The target was a nucleoplasmin-like domain-containing protein from Mesangiospermae.

Target sequence: MEFWGLEVKPGGSVKCAPGDDYIVHLSQAALGESKKAGDNAIMYVKVGDQKLAIGTLSADKYPQIQFDLVFEKEFELSHTSKAASVFFSGYKVLQPAEGDEYP

Starting minibinder sequence: GDEELERLLDELDRMAREEARAEGVDEEVFEAFAGQQRRRMRAILEVQLRRLRRRPGLGEAEIERRLRGAFLYLAEDFIDMLLAQAKALQAARQ

Modelled complex:
């Protein structure tokens, strides 16, 4: 099990692929520094053709949100802040192929 | 099934608490991370449980044996991670 994390810059998006025999546990997101008072970031995840809002960060009240989201396939993270990055983190975990057992 | 998952999560809590005590982690600090550790292990094991249930020919006993195998593989890493976080918080309070 290893640390996993990435930065999504203002207005940006990042694709992440766990890889064969791995899953990613997305554990938290934090809003980076912003010069915009009252800045908000609506966070989205896209899996296949489906894009879903997963939460809203705010500089004033909720600069960090915890998740328990698990991804077995490629996913794409994005957010709506044009003034700050959002830092996503969690861990990458072994999930053996079907028919195989854990070591 | 779901009952075995809860038993494994209870076992994780017990194992982590015993190791935290052995390493001098304050109970209050341990409790700050115990809930999140349990939720994270549940999320991972639920993925494995769903994959096992989709396989034809696996009986409940075999599904539970394999789920326990996944738990045993992951448990030490989860406990180590909790202890690292707890020790960092204790150090920061000084």
């Amino acid at each position: 099990m290893e640390f996993w994390g990435l930065e999504v810059k203002p207005g940006g998006s990042v694709k992440c692929a766990p890889g064969d025999d791995y899953i990613v546990h997305l554990s938290q997101a934090a809003l980076g520094e912003s010069k915009k008072a009252g800045d908000n970031a609506i966070m989205y995840v896209k899996v296949g053709d489906q894009k879903l809002a997963i939460g809203t960060l705010s500089a004033d009240k909720y600069p960090q949100i915890q998740f328990d989201l698990v991804f077995e396939k490629e996913f794409e993270l994005s957010h709506t802040s044009k003034a700050a990055s959002v830092f996503f983190s969690g861990y990458k975990v072994l999930q053996p192929a079907e028919g195989d057992e854990y070591p | 099934g779901d009952e075995e998952l809860e038993r494994l999560l209870d076992e994780l809590d017990r194992m982590a608490r015993e190791e935290a005590r052995a390493e001098g982690v304050d109970e209050e600090v341990f409790e700050a991370f115990a809930g999140q550790q349990r939720r994270r292990m549940r999320a991972i094991l639920e993925v494995q449980l769903r994959r096992l249930r989709r396989r034809p020919g696996l009986g409940e006993a075999e599904i539970e044996r394999r789920l326990r195998g996944a738990f045993l593989y992951l448990a030490e890493d989860f406990i180590d991670m909790l202890l690292a976080q707890a020790k960092a918080l204790q150090a920061a309070r000084q």

Every structure and binding outcome described here was predicted by computation, not measured.

The first variant combined Q48E and Y73R. In the starting binder, which served as the reference, Gln48 on helix 2 hydrogen-bonded to target Gln95 and lay against Tyr102, while Tyr73 on helix 3 rested on target Leu94, Tyr102 and Pro103. The variant's predicted affinity decreased, and it was discarded. No reliable pose emerged, perhaps because charged groups suited these packed positions poorly.

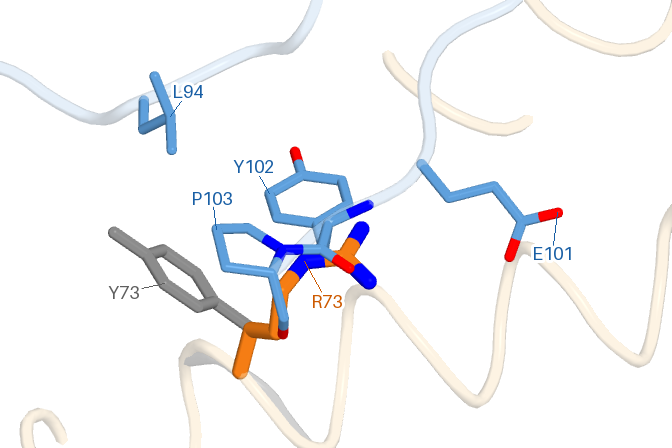
Y73R is overlaid on the reference pose, with the old side chain gray, the new one orange and target Leu94, Glu101, Tyr102 and Pro103 blue. These views use one predicted model apiece and draw its polar contacts as dashes; the description keeps to bonds found in a majority of the models.

R65N and Y73M, both on helix 3, replaced an arginine salt-bridged to target Glu101 and the same tyrosine. This variant was predicted to perform far worse than the reference and could not be placed confidently. Losing the charge pair, the aromatic ring or both may have been responsible.

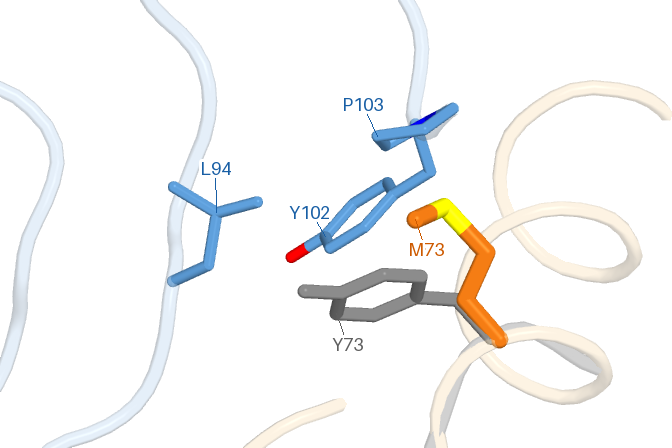
Y73M is overlaid on the reference pose beside target Leu94, Tyr102 and Pro103.

On helix 2, Q36R replaced a glutamine that grazed target Gln66, and Q48I the one bonded to target Gln95. Together they left modelled binding essentially unmoved, and neither was kept. Binder Arg36 still grazed Gln66, and Ile48 only brushed target Gln95 and Tyr102. Binder Arg66 stopped packing against target Glu101, but new contacts, from binder Arg55 to target Glu98 and binder Leu74 to target Val93, may have compensated.

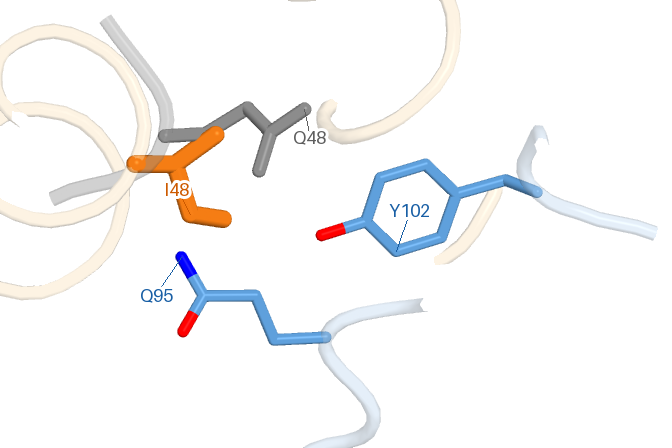
Q48I is shown with target Gln95 and Tyr102.

R40D was paired with Q48P on helix 2, where Arg40 had lain against target His25 and Tyr91 and hydrogen-bonded to the latter. The pair was expected to lower affinity sharply, and no dependable pose was found. Proline probably disturbed the helix, since it cannot donate a backbone hydrogen bond, and the aspartate may have been repelled by target Asp68.

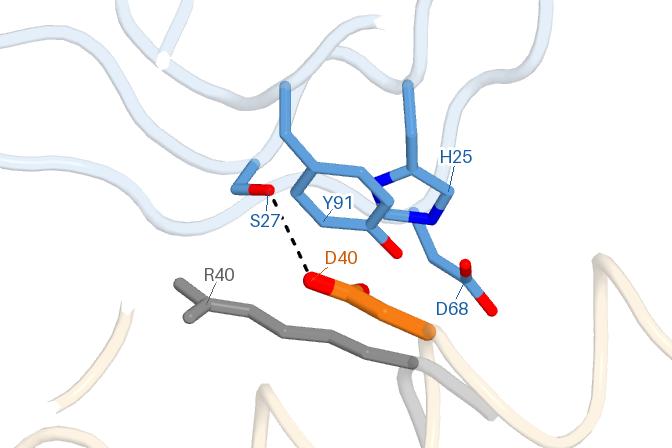
R40D is shown with target His25, Ser27, Asp68 and Tyr91.

L74F enlarged a helix 3 residue that only just reached target Val93. With this change, the binder was predicted to grip about as tightly as the reference, so leucine stayed. The ring met target Met1, Val93 and Tyr102, and the contacts did not explain why this added packing brought no gain.

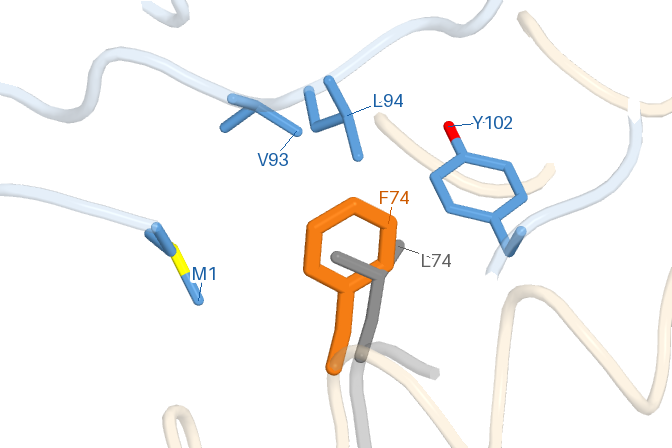
L74F is shown with target Met1, Val93, Leu94 and Tyr102.

R40A and Q48P removed the side chains that hydrogen-bonded to target Tyr91 and Gln95, respectively. Computed affinity fell steeply, leaving no trustworthy pose. A proline within helix 2 was again a plausible cause, although the alanine's effect could not be separated from it.

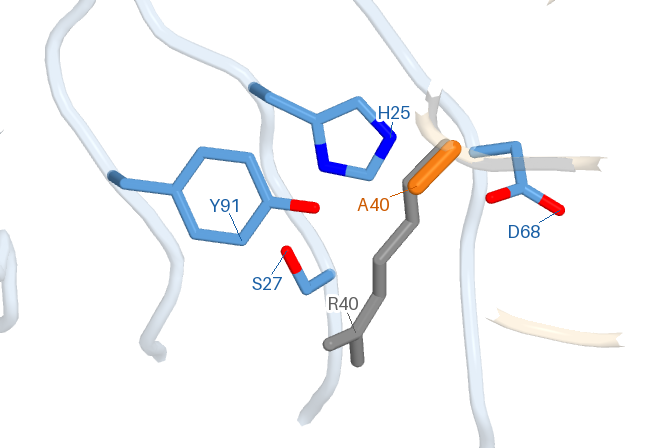
R40A is overlaid on the reference pose beside target His25, Ser27, Asp68 and Tyr91.

Y73I alone replaced the binder ring that rested on target Leu94, Tyr102 and Pro103. In the prediction, it performed far worse than the reference, with no settled pose. Hydrophobicity was apparently insufficient here: a short, branched side chain probably could not cover the surface that tyrosine spanned.

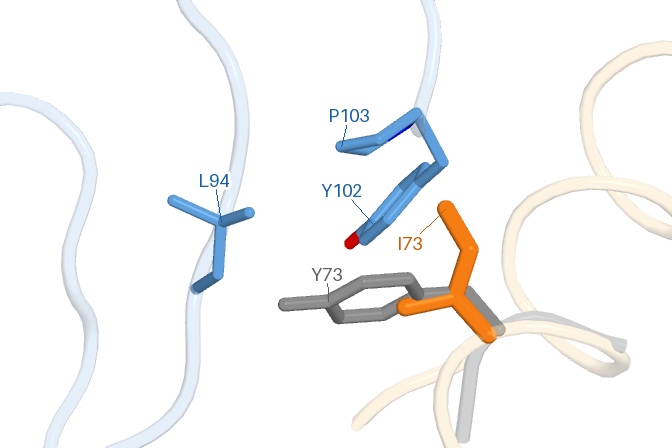
Y73I is overlaid on the reference pose beside target Leu94, Tyr102 and Pro103.

R40I and A43L altered helix 2, where Arg40 contacted target His25 and Tyr91, and Ala43 lightly touched target His25, Asp68 and Val70. The changes pushed predicted binding far downward, and the binder's placement became uncertain. Leucine may have crowded a close approach to the target, though the isoleucine could also have contributed.

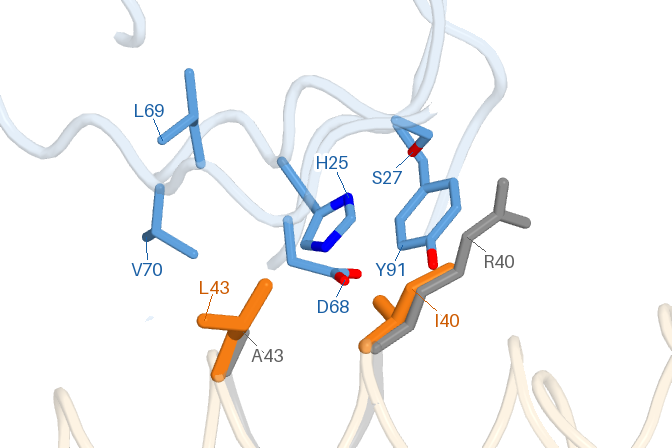
R40I and A43L are overlaid on the reference pose near target His25, Asp68, Val70 and Tyr91.

On helix 3, E62G removed a negative charge close to target Glu101, and Y73V shortened the residue lying on target Leu94, Tyr102 and Pro103. The pair was expected to weaken binding greatly and gave no credible pose. Any relief of repulsion was probably outweighed by loss of the tyrosine, as with Y73I, or by glycine loosening the helix.

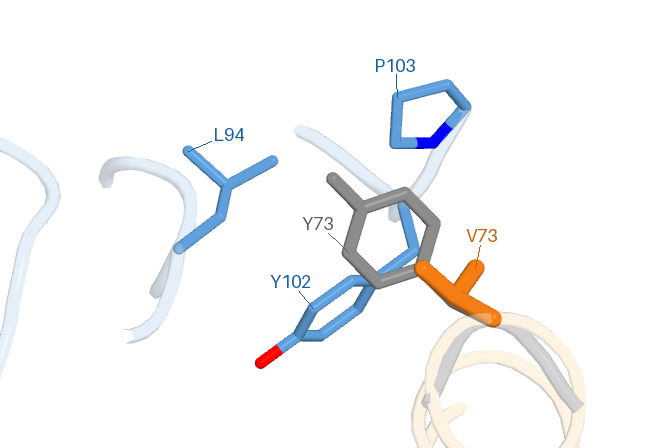
Y73V is overlaid on the reference pose beside target Leu94, Tyr102 and Pro103.

R55M changed a binder loop residue that skimmed target Glu98 and Gly99, while A70F enlarged a helix 3 alanine set against target Tyr102. The modelled binder gripped more loosely than the reference, and its pose was unresolved. Phenylalanine may have been too bulky there, or the loop may have needed its positive charge.

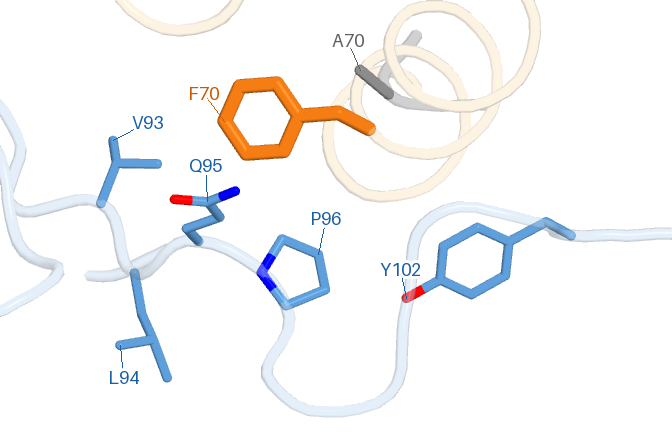
A70F is shown with target Val93, Leu94, Gln95, Pro96 and Tyr102.

M81I replaced a helix 3 methionine that contacted target Met1 and Tyr91. Predicted affinity was maintained, and the change was not adopted. Isoleucine kept only the Tyr91 contact, a loss possibly balanced by a new hydrogen bond from binder Asp77 to the backbone of target Met1.

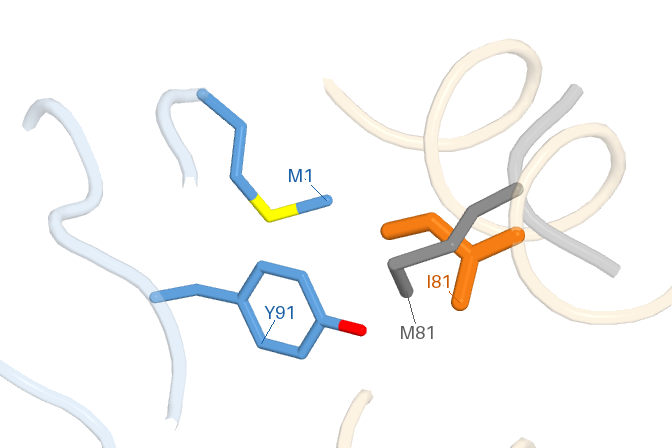
M81I is shown with target Met1 and Tyr91.

G69R added a long side chain to helix 3, where glycine had scarcely reached target Tyr102. The variant was predicted to perform better and became the reference. Binder Arg69 hydrogen-bonded to the backbone of target Pro103, which probably helped secure the target's acidic tail. Replacing glycine may also have steadied the helix.

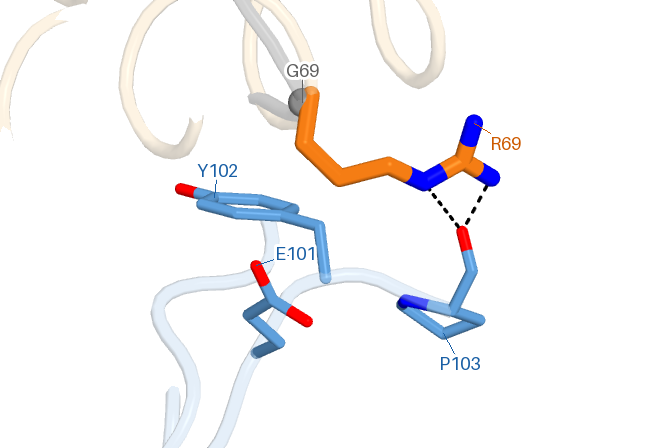
G69R is shown with target Glu101, Tyr102 and Pro103.

With G69R in place, R55F replaced the loop arginine, which now lay against target Glu98. This drove computed binding sharply downward, and no pose could be trusted. An uncharged ring was probably a poor partner for this acidic stretch of the target.

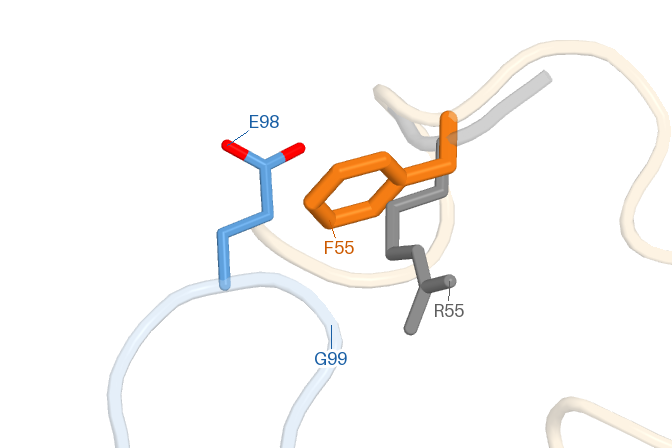
R55F is overlaid on the reference pose beside target Glu98 and Gly99.

Q36R was tested alone, at a helix 2 glutamine that now hydrogen-bonded to target Gln66. It was expected to leave affinity intact and was not retained. Arginine preserved the bond and added packing, and binder Val47 reached target Gln95, but binder Gln48 lost a hydrogen bond to target Tyr102. These effects may have cancelled.

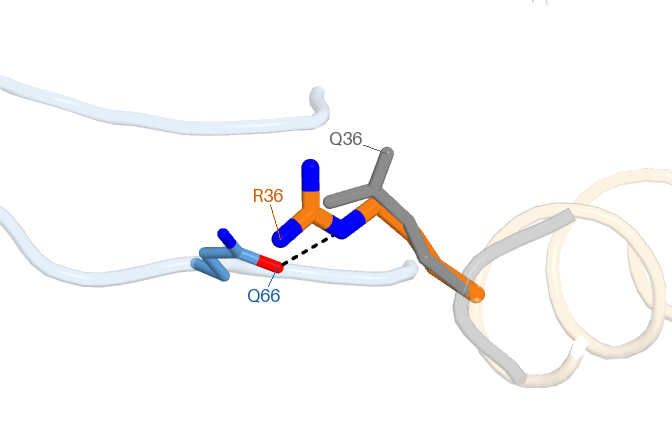
Q36R is shown with target Gln66.

D77F replaced a helix 3 aspartate that sat against target Met1. The resulting binder was predicted to hold the target more loosely than the reference and had no well-defined pose. The target's amino terminus may have suited a small polar neighbour better than a bulky ring.

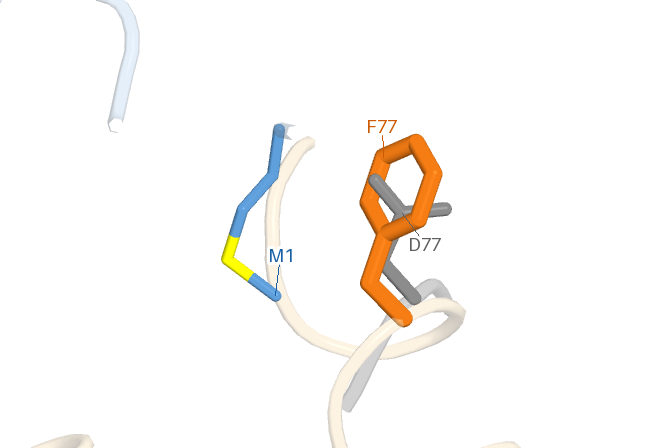
D77F is shown with target Met1.

R55H and L74V changed the loop arginine beside target Glu98 and the helix 3 leucine that grazed target Val93. Predicted affinity decreased greatly, with no reliable placement. Histidine is mostly neutral, so charge loss could explain this as it could R55F, although the shorter valine might also have mattered.

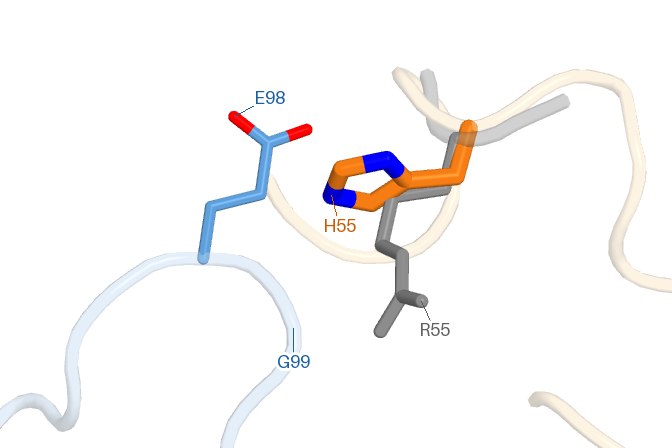
R55H is overlaid on the reference pose beside target Glu98 and Gly99.

A32Q and Q48Y were made on helix 2, where Ala32 had no consistent target contact and Gln48 packed against and hydrogen-bonded to target Tyr102. The variant performed far better in the prediction and became the reference. Binder Tyr48 lay against target Gln95 and Tyr102, while binder Gln32 still lacked a steady partner. Binder Ile44 and Leu74 gained packing against target His25 and Tyr102, respectively, and binder Arg69 formed a salt bridge with target Glu101. The broad ring plausibly seated the tail better, but neither change was tested alone.

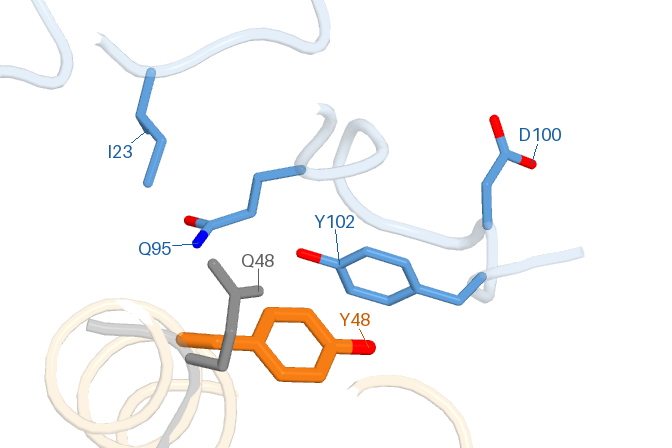
Q48Y is shown with target Ile23, Gln95, Asp100 and Tyr102.

On helix 3, R66A removed packing and a salt bridge with target Glu101, and Y73F took the hydroxyl off the ring contacting target Leu94, Tyr102 and Pro103. Together they pushed modelled binding far downward, leaving no convincing pose. Keeping the ring was therefore not enough in this pair; the hydroxyl, the arginine or both appeared to matter.

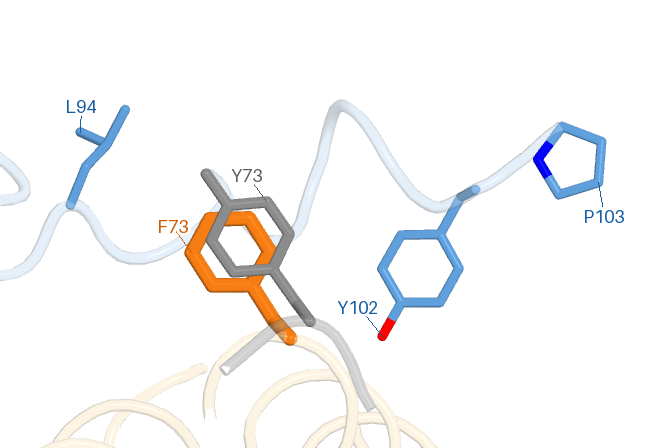
Y73F is shown with target Leu94, Tyr102 and Pro103.

R40A and R55K replaced the helix 2 arginine contacting target His25 and Tyr91 and the loop arginine, which in this reference only brushed target Glu98 and Gly99. The pair was expected to raise affinity and was kept. Binder Ala40 retained packing against target His25. Binder Lys55 hydrogen-bonded to the backbone of target Glu98, lay against Gly99 and formed a salt bridge with Asp100. Binder Ile44, Val47 and Tyr48 gained contacts with target Gln95, while binder Arg69 lost its salt bridge to target Glu101. Lysine may have fitted the acidic tail better while preserving the charge, though the credit could not be divided. Alanine's acceptance here also pointed to proline as the likelier problem when R40A accompanied Q48P.

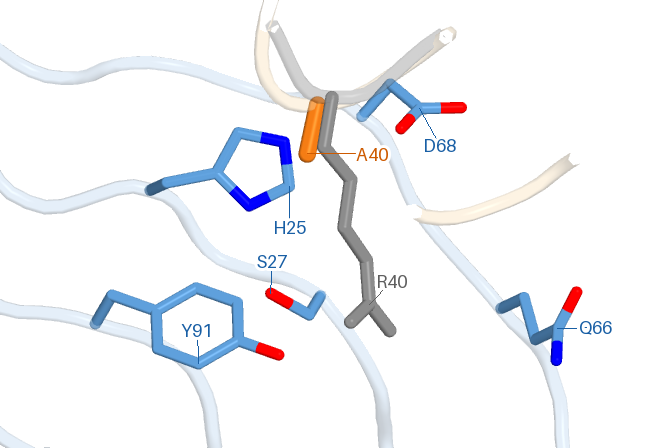
R40A is shown with target His25, Ser27, Gln66, Asp68 and Tyr91.

This variant was the best overall. It carried A32Q, R40A, Q48Y, R55K and G69R and was predicted, in a confident pose, to bind far better than the starting design.

Final sequence: GDEELERLLDELDRMAREEARAEGVDEEVFEQFAGQQRRAMRAILEVYLRRLRRKPGLGEAEIERRLRRAFLYLAEDFIDMLLAQAKALQAARQ

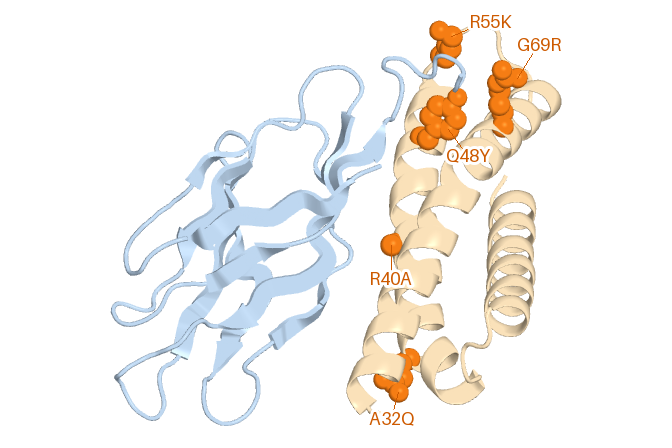
The whole final complex is shown with the target pale blue, the binder pale orange and the changed side chains as orange spheres.

Overall, the predictions favored a binder that covered the target's strands with nonpolar side chains and held its acidic tail with aromatic and basic ones. Binder Ile44, Val47 and Leu74 covered target Ile23, His25, Val70 and Val93, while binder Phe78 and Met81 met target Met1. Binder Tyr48, Tyr73 and the small Ala70 surrounded target Tyr102. Along the tail, the favored arrangement had lysine at binder position 55 and arginines at 51, 65, 66 and 69, several of them bonding to backbone atoms. Binder Arg39 paired with target Asp68, whereas alanine sufficed at binder position 40.

The predictions argued most directly against isoleucine in place of binder Tyr73 and phenylalanine at 55 or 77. Combined changes also cautioned against other replacements of Tyr73, other neutral residues at 55, proline within helix 2 and added bulk at 43 or 70.